Mutations in a nanobody modelled against a reverse transcriptase RNase H-like domain protein

The target was a reverse transcriptase RNase H-like domain-containing protein from Mikania micrantha, and the sequence used may represent a single domain of it. The site lay across helices, strands and loops, and mixed aromatic, aliphatic and basic side chains. All structures and outcomes described here came from computational prediction, and none was tested experimentally.

Target sequence: MREVQFLGHIVNEKGIHVDPAKVEAIKNWEAPKTPTEVRQFLGLAGYYRRFIEGFSKIAQTLTALTHKGTKYNWTDKQEAAFQLLKQKLCSAPILSLPEGTEDFVVYCDASAQGLGCVLMQRDKVIAYSSRQLRPHEKNYTTHDLELGAVVFALKIWRHYLYGTKCTIYTDHKSLQHIFDQKELNMRQRRWVELLND

Starting nanobody (VHH) sequence: QVQLVETGGGLVQPGGSLKLSCAASGSIFGIENMGWYRQAPGKQRELVATMLIFGTMKSEDSVKGRFTISRDNAKNTVYLQMNSLKPEDTAVYYCNALSLGDEPSEYWGQGTQVTVSS

Residues were numbered sequentially along each chain, without an antibody numbering scheme. Every mutation was made in the nanobody, and each mutant was built from and compared with the current lead, the best design up to that point. The first lead was the starting nanobody, which could not be placed reliably on the target.

Asn96Trp, in CDR3, was predicted to impair binding. It exchanged a small polar amide for a bulky aromatic ring, but neither version had a dependable binding mode, so contacts could not explain the result.

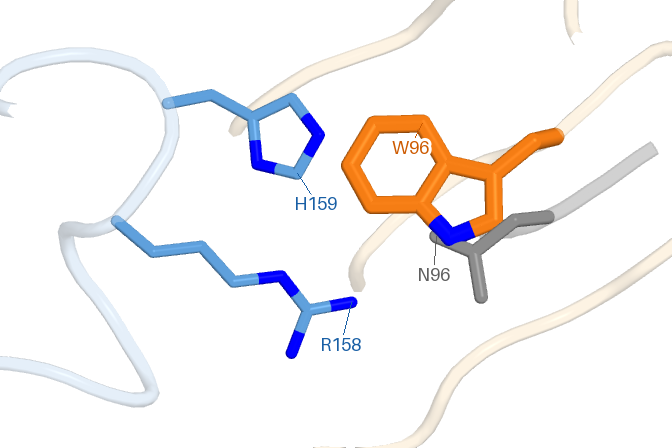
Asn96Trp near target Arg158 and His159, with the old side chain in gray, the new one in orange and target residues in blue. In every panel, a dashed line is a polar contact in that particular model; the text counts only contacts that most of the models share.

Phe54Trp, in CDR2, ranked lower than the starting design. The larger ring left the nanobody's position just as uncertain, and the mutation was dropped.

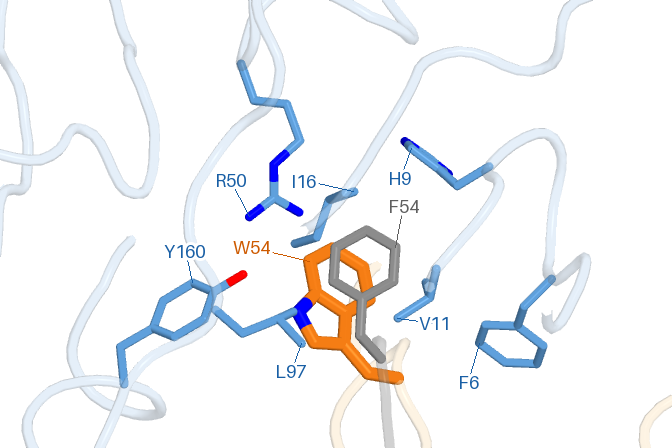
Phe54Trp with target residues including Phe6, Val11, Ile16 and Leu97.

The Asn96Thr mutant was expected to be a weaker binder. Threonine kept the position small and polar while adding a branch near the backbone, but there were again no trustworthy contacts to interpret.

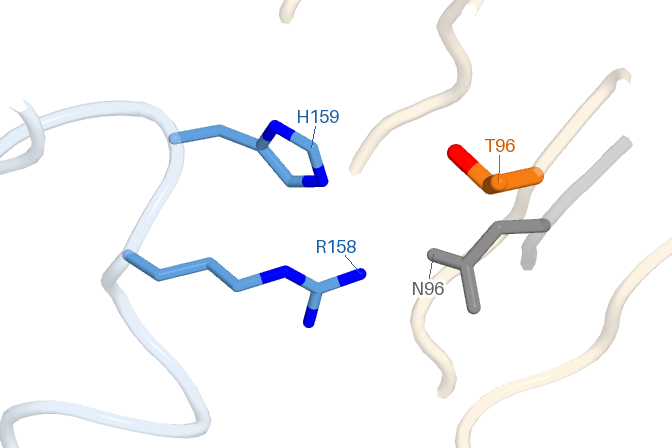
Asn96Thr beside target Arg158 and His159.

Phe54Arg was predicted to be harmful. Replacing the hydrophobic ring with a long, positively charged side chain did not produce a well-defined complex.

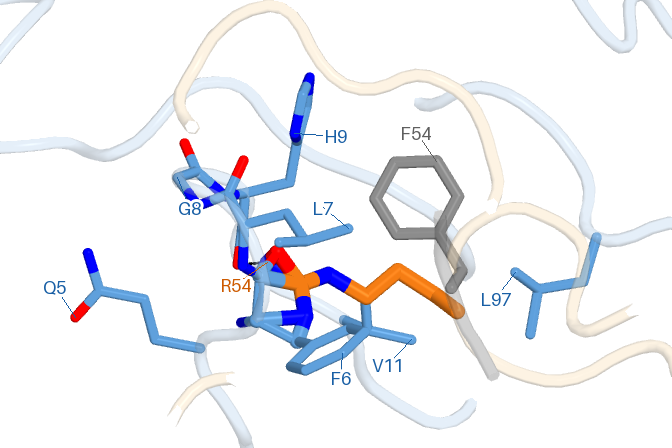
Phe54Arg with target residues Gln5 to His9, Val11 and Leu97.

With Asn33Ile, in CDR1, the nanobody was predicted to bind worse. The mutation removed a side chain capable of hydrogen bonding, although the uncertain placement left it unclear whether that mattered.

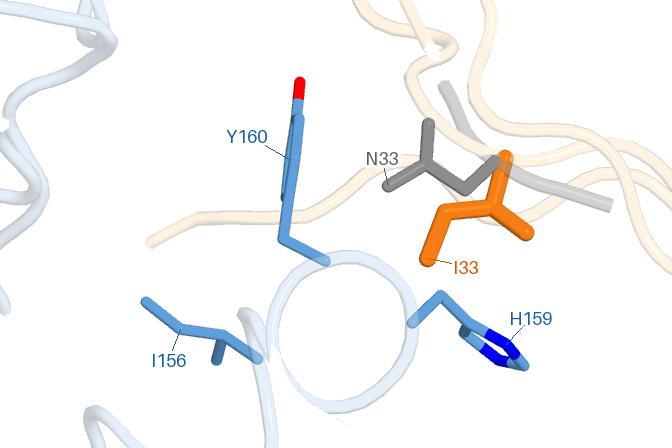
Asn33Ile near target Ile156, His159 and Tyr160.

A mutant combining Phe54Leu in CDR2 with Leu100Arg and Gly101His in CDR3 ranked lower. It too lacked a reliable orientation, and the loss could not be assigned to any one mutation. The starting design remained the lead.

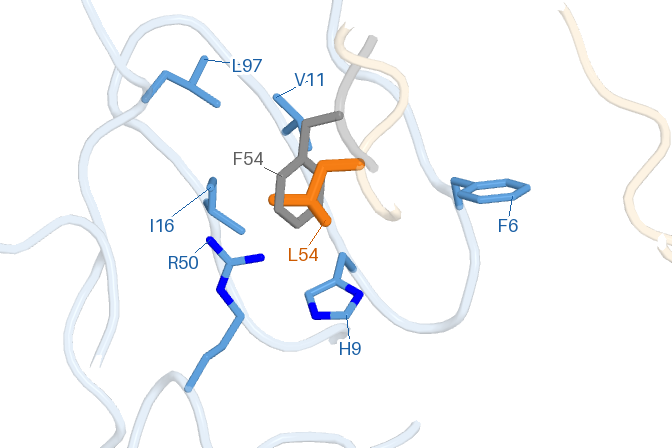
Phe54Leu, from the combined mutant, with target residues including Phe6, Val11, Ile16 and Leu97.

Together, Gly30Ser in CDR1, Phe54Ser and Leu100Ser were predicted to improve binding, and this mutant became the current lead. The nanobody now adopted a defined position. Ser30 grazed target Tyr47, Ser54 made only light contact with target Val11, Ile16, Leu97 and Pro98, and Ser100 formed a backbone hydrogen bond with target Ser129. Since these contacts were modest, shedding the bulky side chains may have allowed the rest of the surface to seat, but no serine could be credited individually.

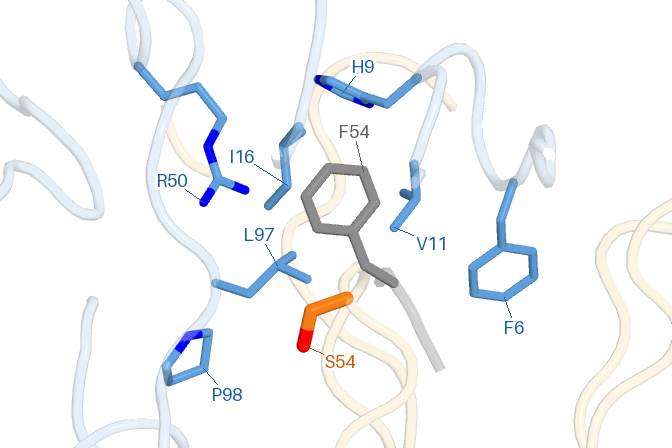
Phe54Ser, from the serine mutant, with target residues including Val11, Ile16, Leu97 and Pro98.

Thr50Glu, in CDR2, was expected to give a much weaker binder. Thr50 had rested against target His159, and with glutamate the complex was no longer well defined. A longer, charged side chain probably could not be accommodated so close to the histidine ring.

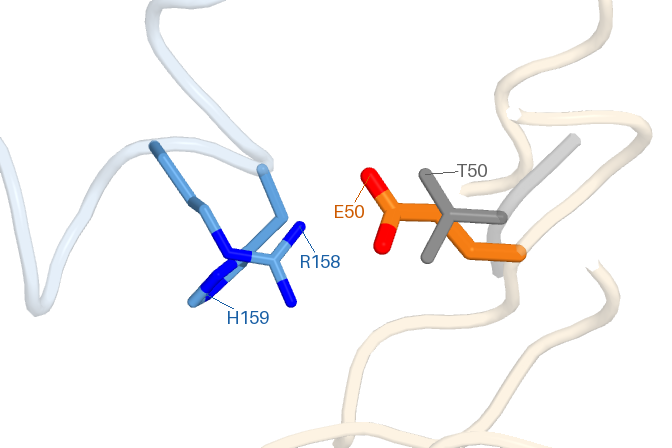
Thr50Glu beside target Arg158 and His159.

The CDR1 mutation Ile28Thr was predicted to impair binding. Ile28 had made a hydrophobic contact with Leu7 in a target loop, and the mutant could not be positioned reliably. Threonine is also branched but is smaller and carries a hydroxyl, which suggested that Leu7 needed a nonpolar partner here.

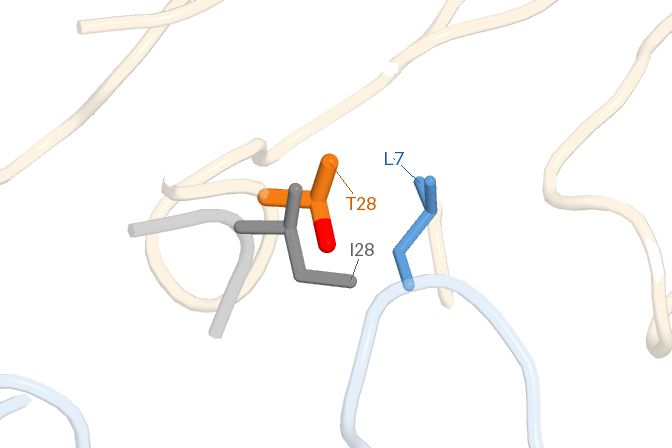
Ile28Thr next to target Leu7.

Glu32Lys, also in CDR1, ranked far lower. Glu32 had lain against target Arg50 and formed a salt bridge with it, and the defined binding mode disappeared in the mutant. The likely cause was the charge reversal, which would replace attraction to the arginine with repulsion.

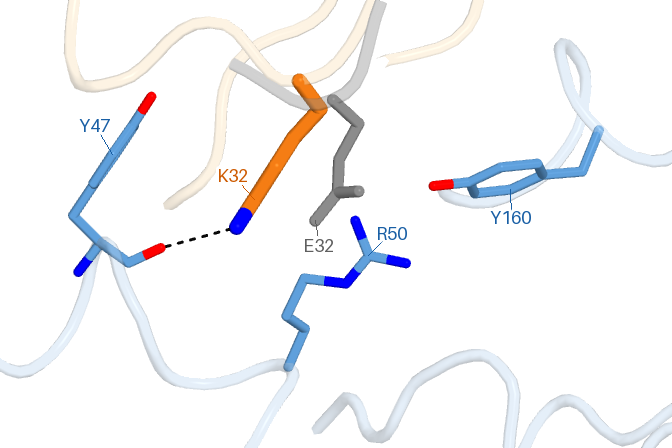
Glu32Lys with target Tyr47, Arg50 and Tyr160.

Leu98Ile, in CDR3, was predicted to be helpful and was carried forward. Leucine had contacted target Arg158 and His159, whereas isoleucine contacted Ile156 and His159. Nearby, nanobody Asn96 gained a hydrogen bond to target Arg158, and Ser100 gained a backbone hydrogen bond to target Arg49. Moving the branch closer to the backbone kept the side chain hydrophobic and seemed to fit CDR3 more closely to the target helix.

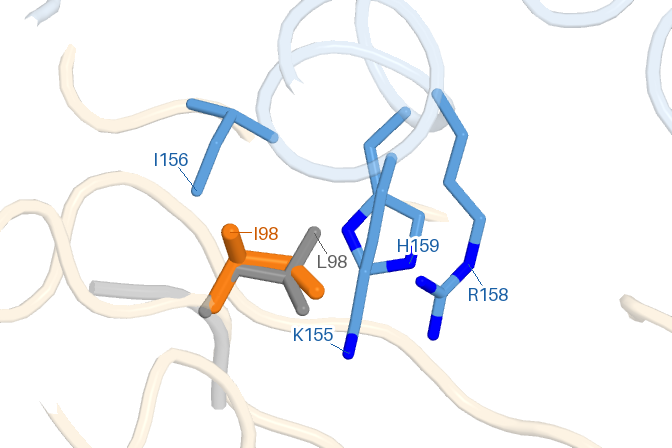
Leu98Ile with target Lys155, Ile156, Arg158 and His159.

The Ser100Glu mutant was predicted to bind worse than this new lead. Glutamate kept the contact with target Arg49 and hydrogen-bonded to Ser129, but the backbone hydrogen bond to Arg49 was lost and no salt bridge replaced it. Elsewhere, nanobody Ser54 gained a contact with target Ile16, and Asn73 met target Gln5 and bonded to its backbone. Hydrogen bonds from nanobody Glu60 to target Tyr162 and from Asn76 to the backbone of target Leu7 disappeared. The longer side chain appeared to shift the whole nanobody, at a net cost.

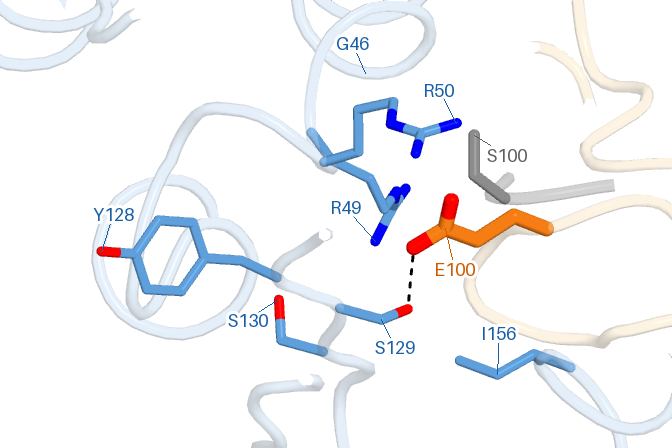
Ser100Glu with target residues including Arg49, Arg50 and Ser129.

Combining Ile31Glu in CDR1, Leu52Asp in CDR2 and Asn96Arg was predicted to be very harmful. In the lead, Ile31 had contacted target Leu7, Leu52 had lain against His159 and Tyr160, and Asn96 had hydrogen-bonded to Arg158 and His159. The mutant had no dependable placement. Putting acids into hydrophobic contacts and an arginine beside target Arg158 could each have been costly, but their effects were not separated.

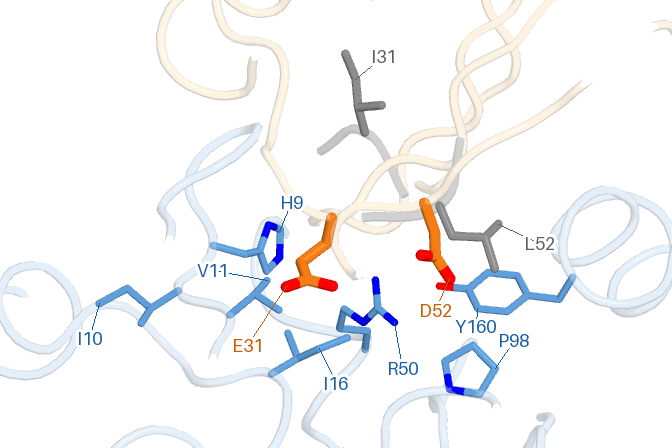
Leu52Asp and Ile31Glu, laid onto the earlier design's pose, with target residues including His9, Val11, Arg50 and Tyr160.

Asn33Ser ranked far higher and became the current lead. Like asparagine, serine touched target His159 and hydrogen-bonded to it, so the local contacts alone did not explain the gain. However, nanobody Glu32 acquired a hydrogen bond to target Tyr160 and Met51 reached target Phe6, while Asn76 lost its bond to the Leu7 backbone. A shorter polar side chain may have let the neighbouring loops approach more closely while still satisfying the histidine, which the isoleucine tried earlier could not have done through a hydrogen bond.

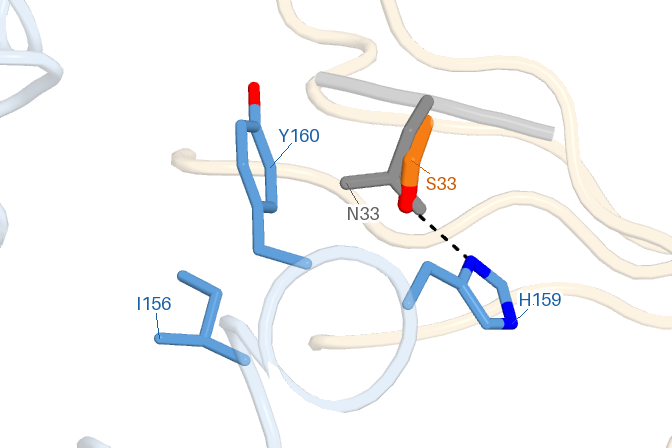
Asn33Ser with target Ile156, His159 and Tyr160.

Asn96Trp, now made in this lead, was predicted to impair binding severely. Tryptophan lay against target His159 but gave up the hydrogen bond to Arg158. The bonds from nanobody Ser33 to His159 and from Glu32 to Tyr160 were also lost, as was the contact of Ile53 with target Phe6. The large ring probably pushed the surfaces apart. Size could not account for the earlier threonine result, however, so the geometry of the asparagine amide may also have mattered.

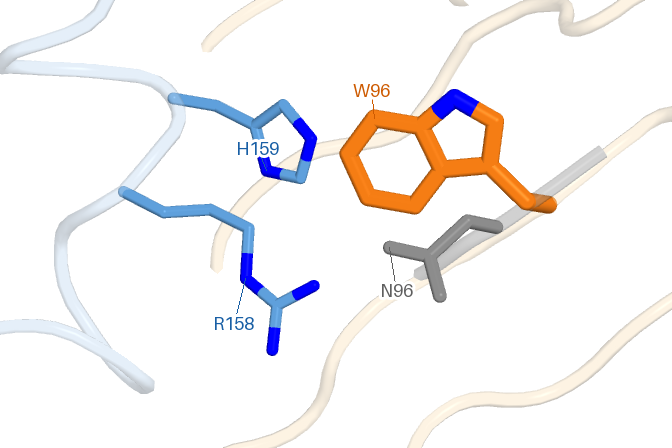
Asn96Trp in the Ser33 background, beside target Arg158 and His159.

The best design overall was the Asn33Ser mutant, which also carried Gly30Ser, Phe54Ser, Leu98Ile and Leu100Ser. It had a confidently modelled interface and was expected to be a much stronger binder than the starting nanobody.

Final nanobody sequence: QVQLVETGGGLVQPGGSLKLSCAASGSIFSIESMGWYRQAPGKQRELVATMLISGTMKSEDSVKGRFTISRDNAKNTVYLQMNSLKPEDTAVYYCNAISSGDEPSEYWGQGTQVTVSS

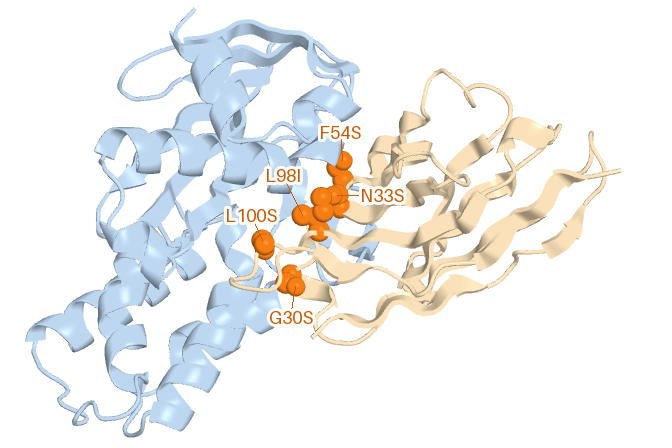
The final complex, with the target in pale blue, the nanobody in pale orange and side chains that differ from the start as orange spheres.

The predictions favored a binder that surrounded target Arg158, His159 and Tyr160 with compact side chains. On the nanobody, this meant serine at 33 and asparagine at 96 for hydrogen bonds, with Thr50, Leu52 and Ile98 fitted against the histidine. They also favored a hydrophobic face over target Phe6 and Leu7, supplied by Ile28, Phe29, Ile31, Met51 and Ile53, although only Ile28 was varied alone.

The target's arginines were met by acids, with Glu32 pairing with Arg50, Asp102 with Arg49 and Glu106 with Arg158. Only the first pair was probed, and an extra acid at 100 ranked below serine. The framework also took part through positions that were never varied, with Tyr37 bonding to target Arg158 and His159 and Glu60 to Tyr162. The predictions disfavored a positive charge at 32, glutamate at 50 or 100, a polar replacement at 28, and tryptophan at 96 or 54.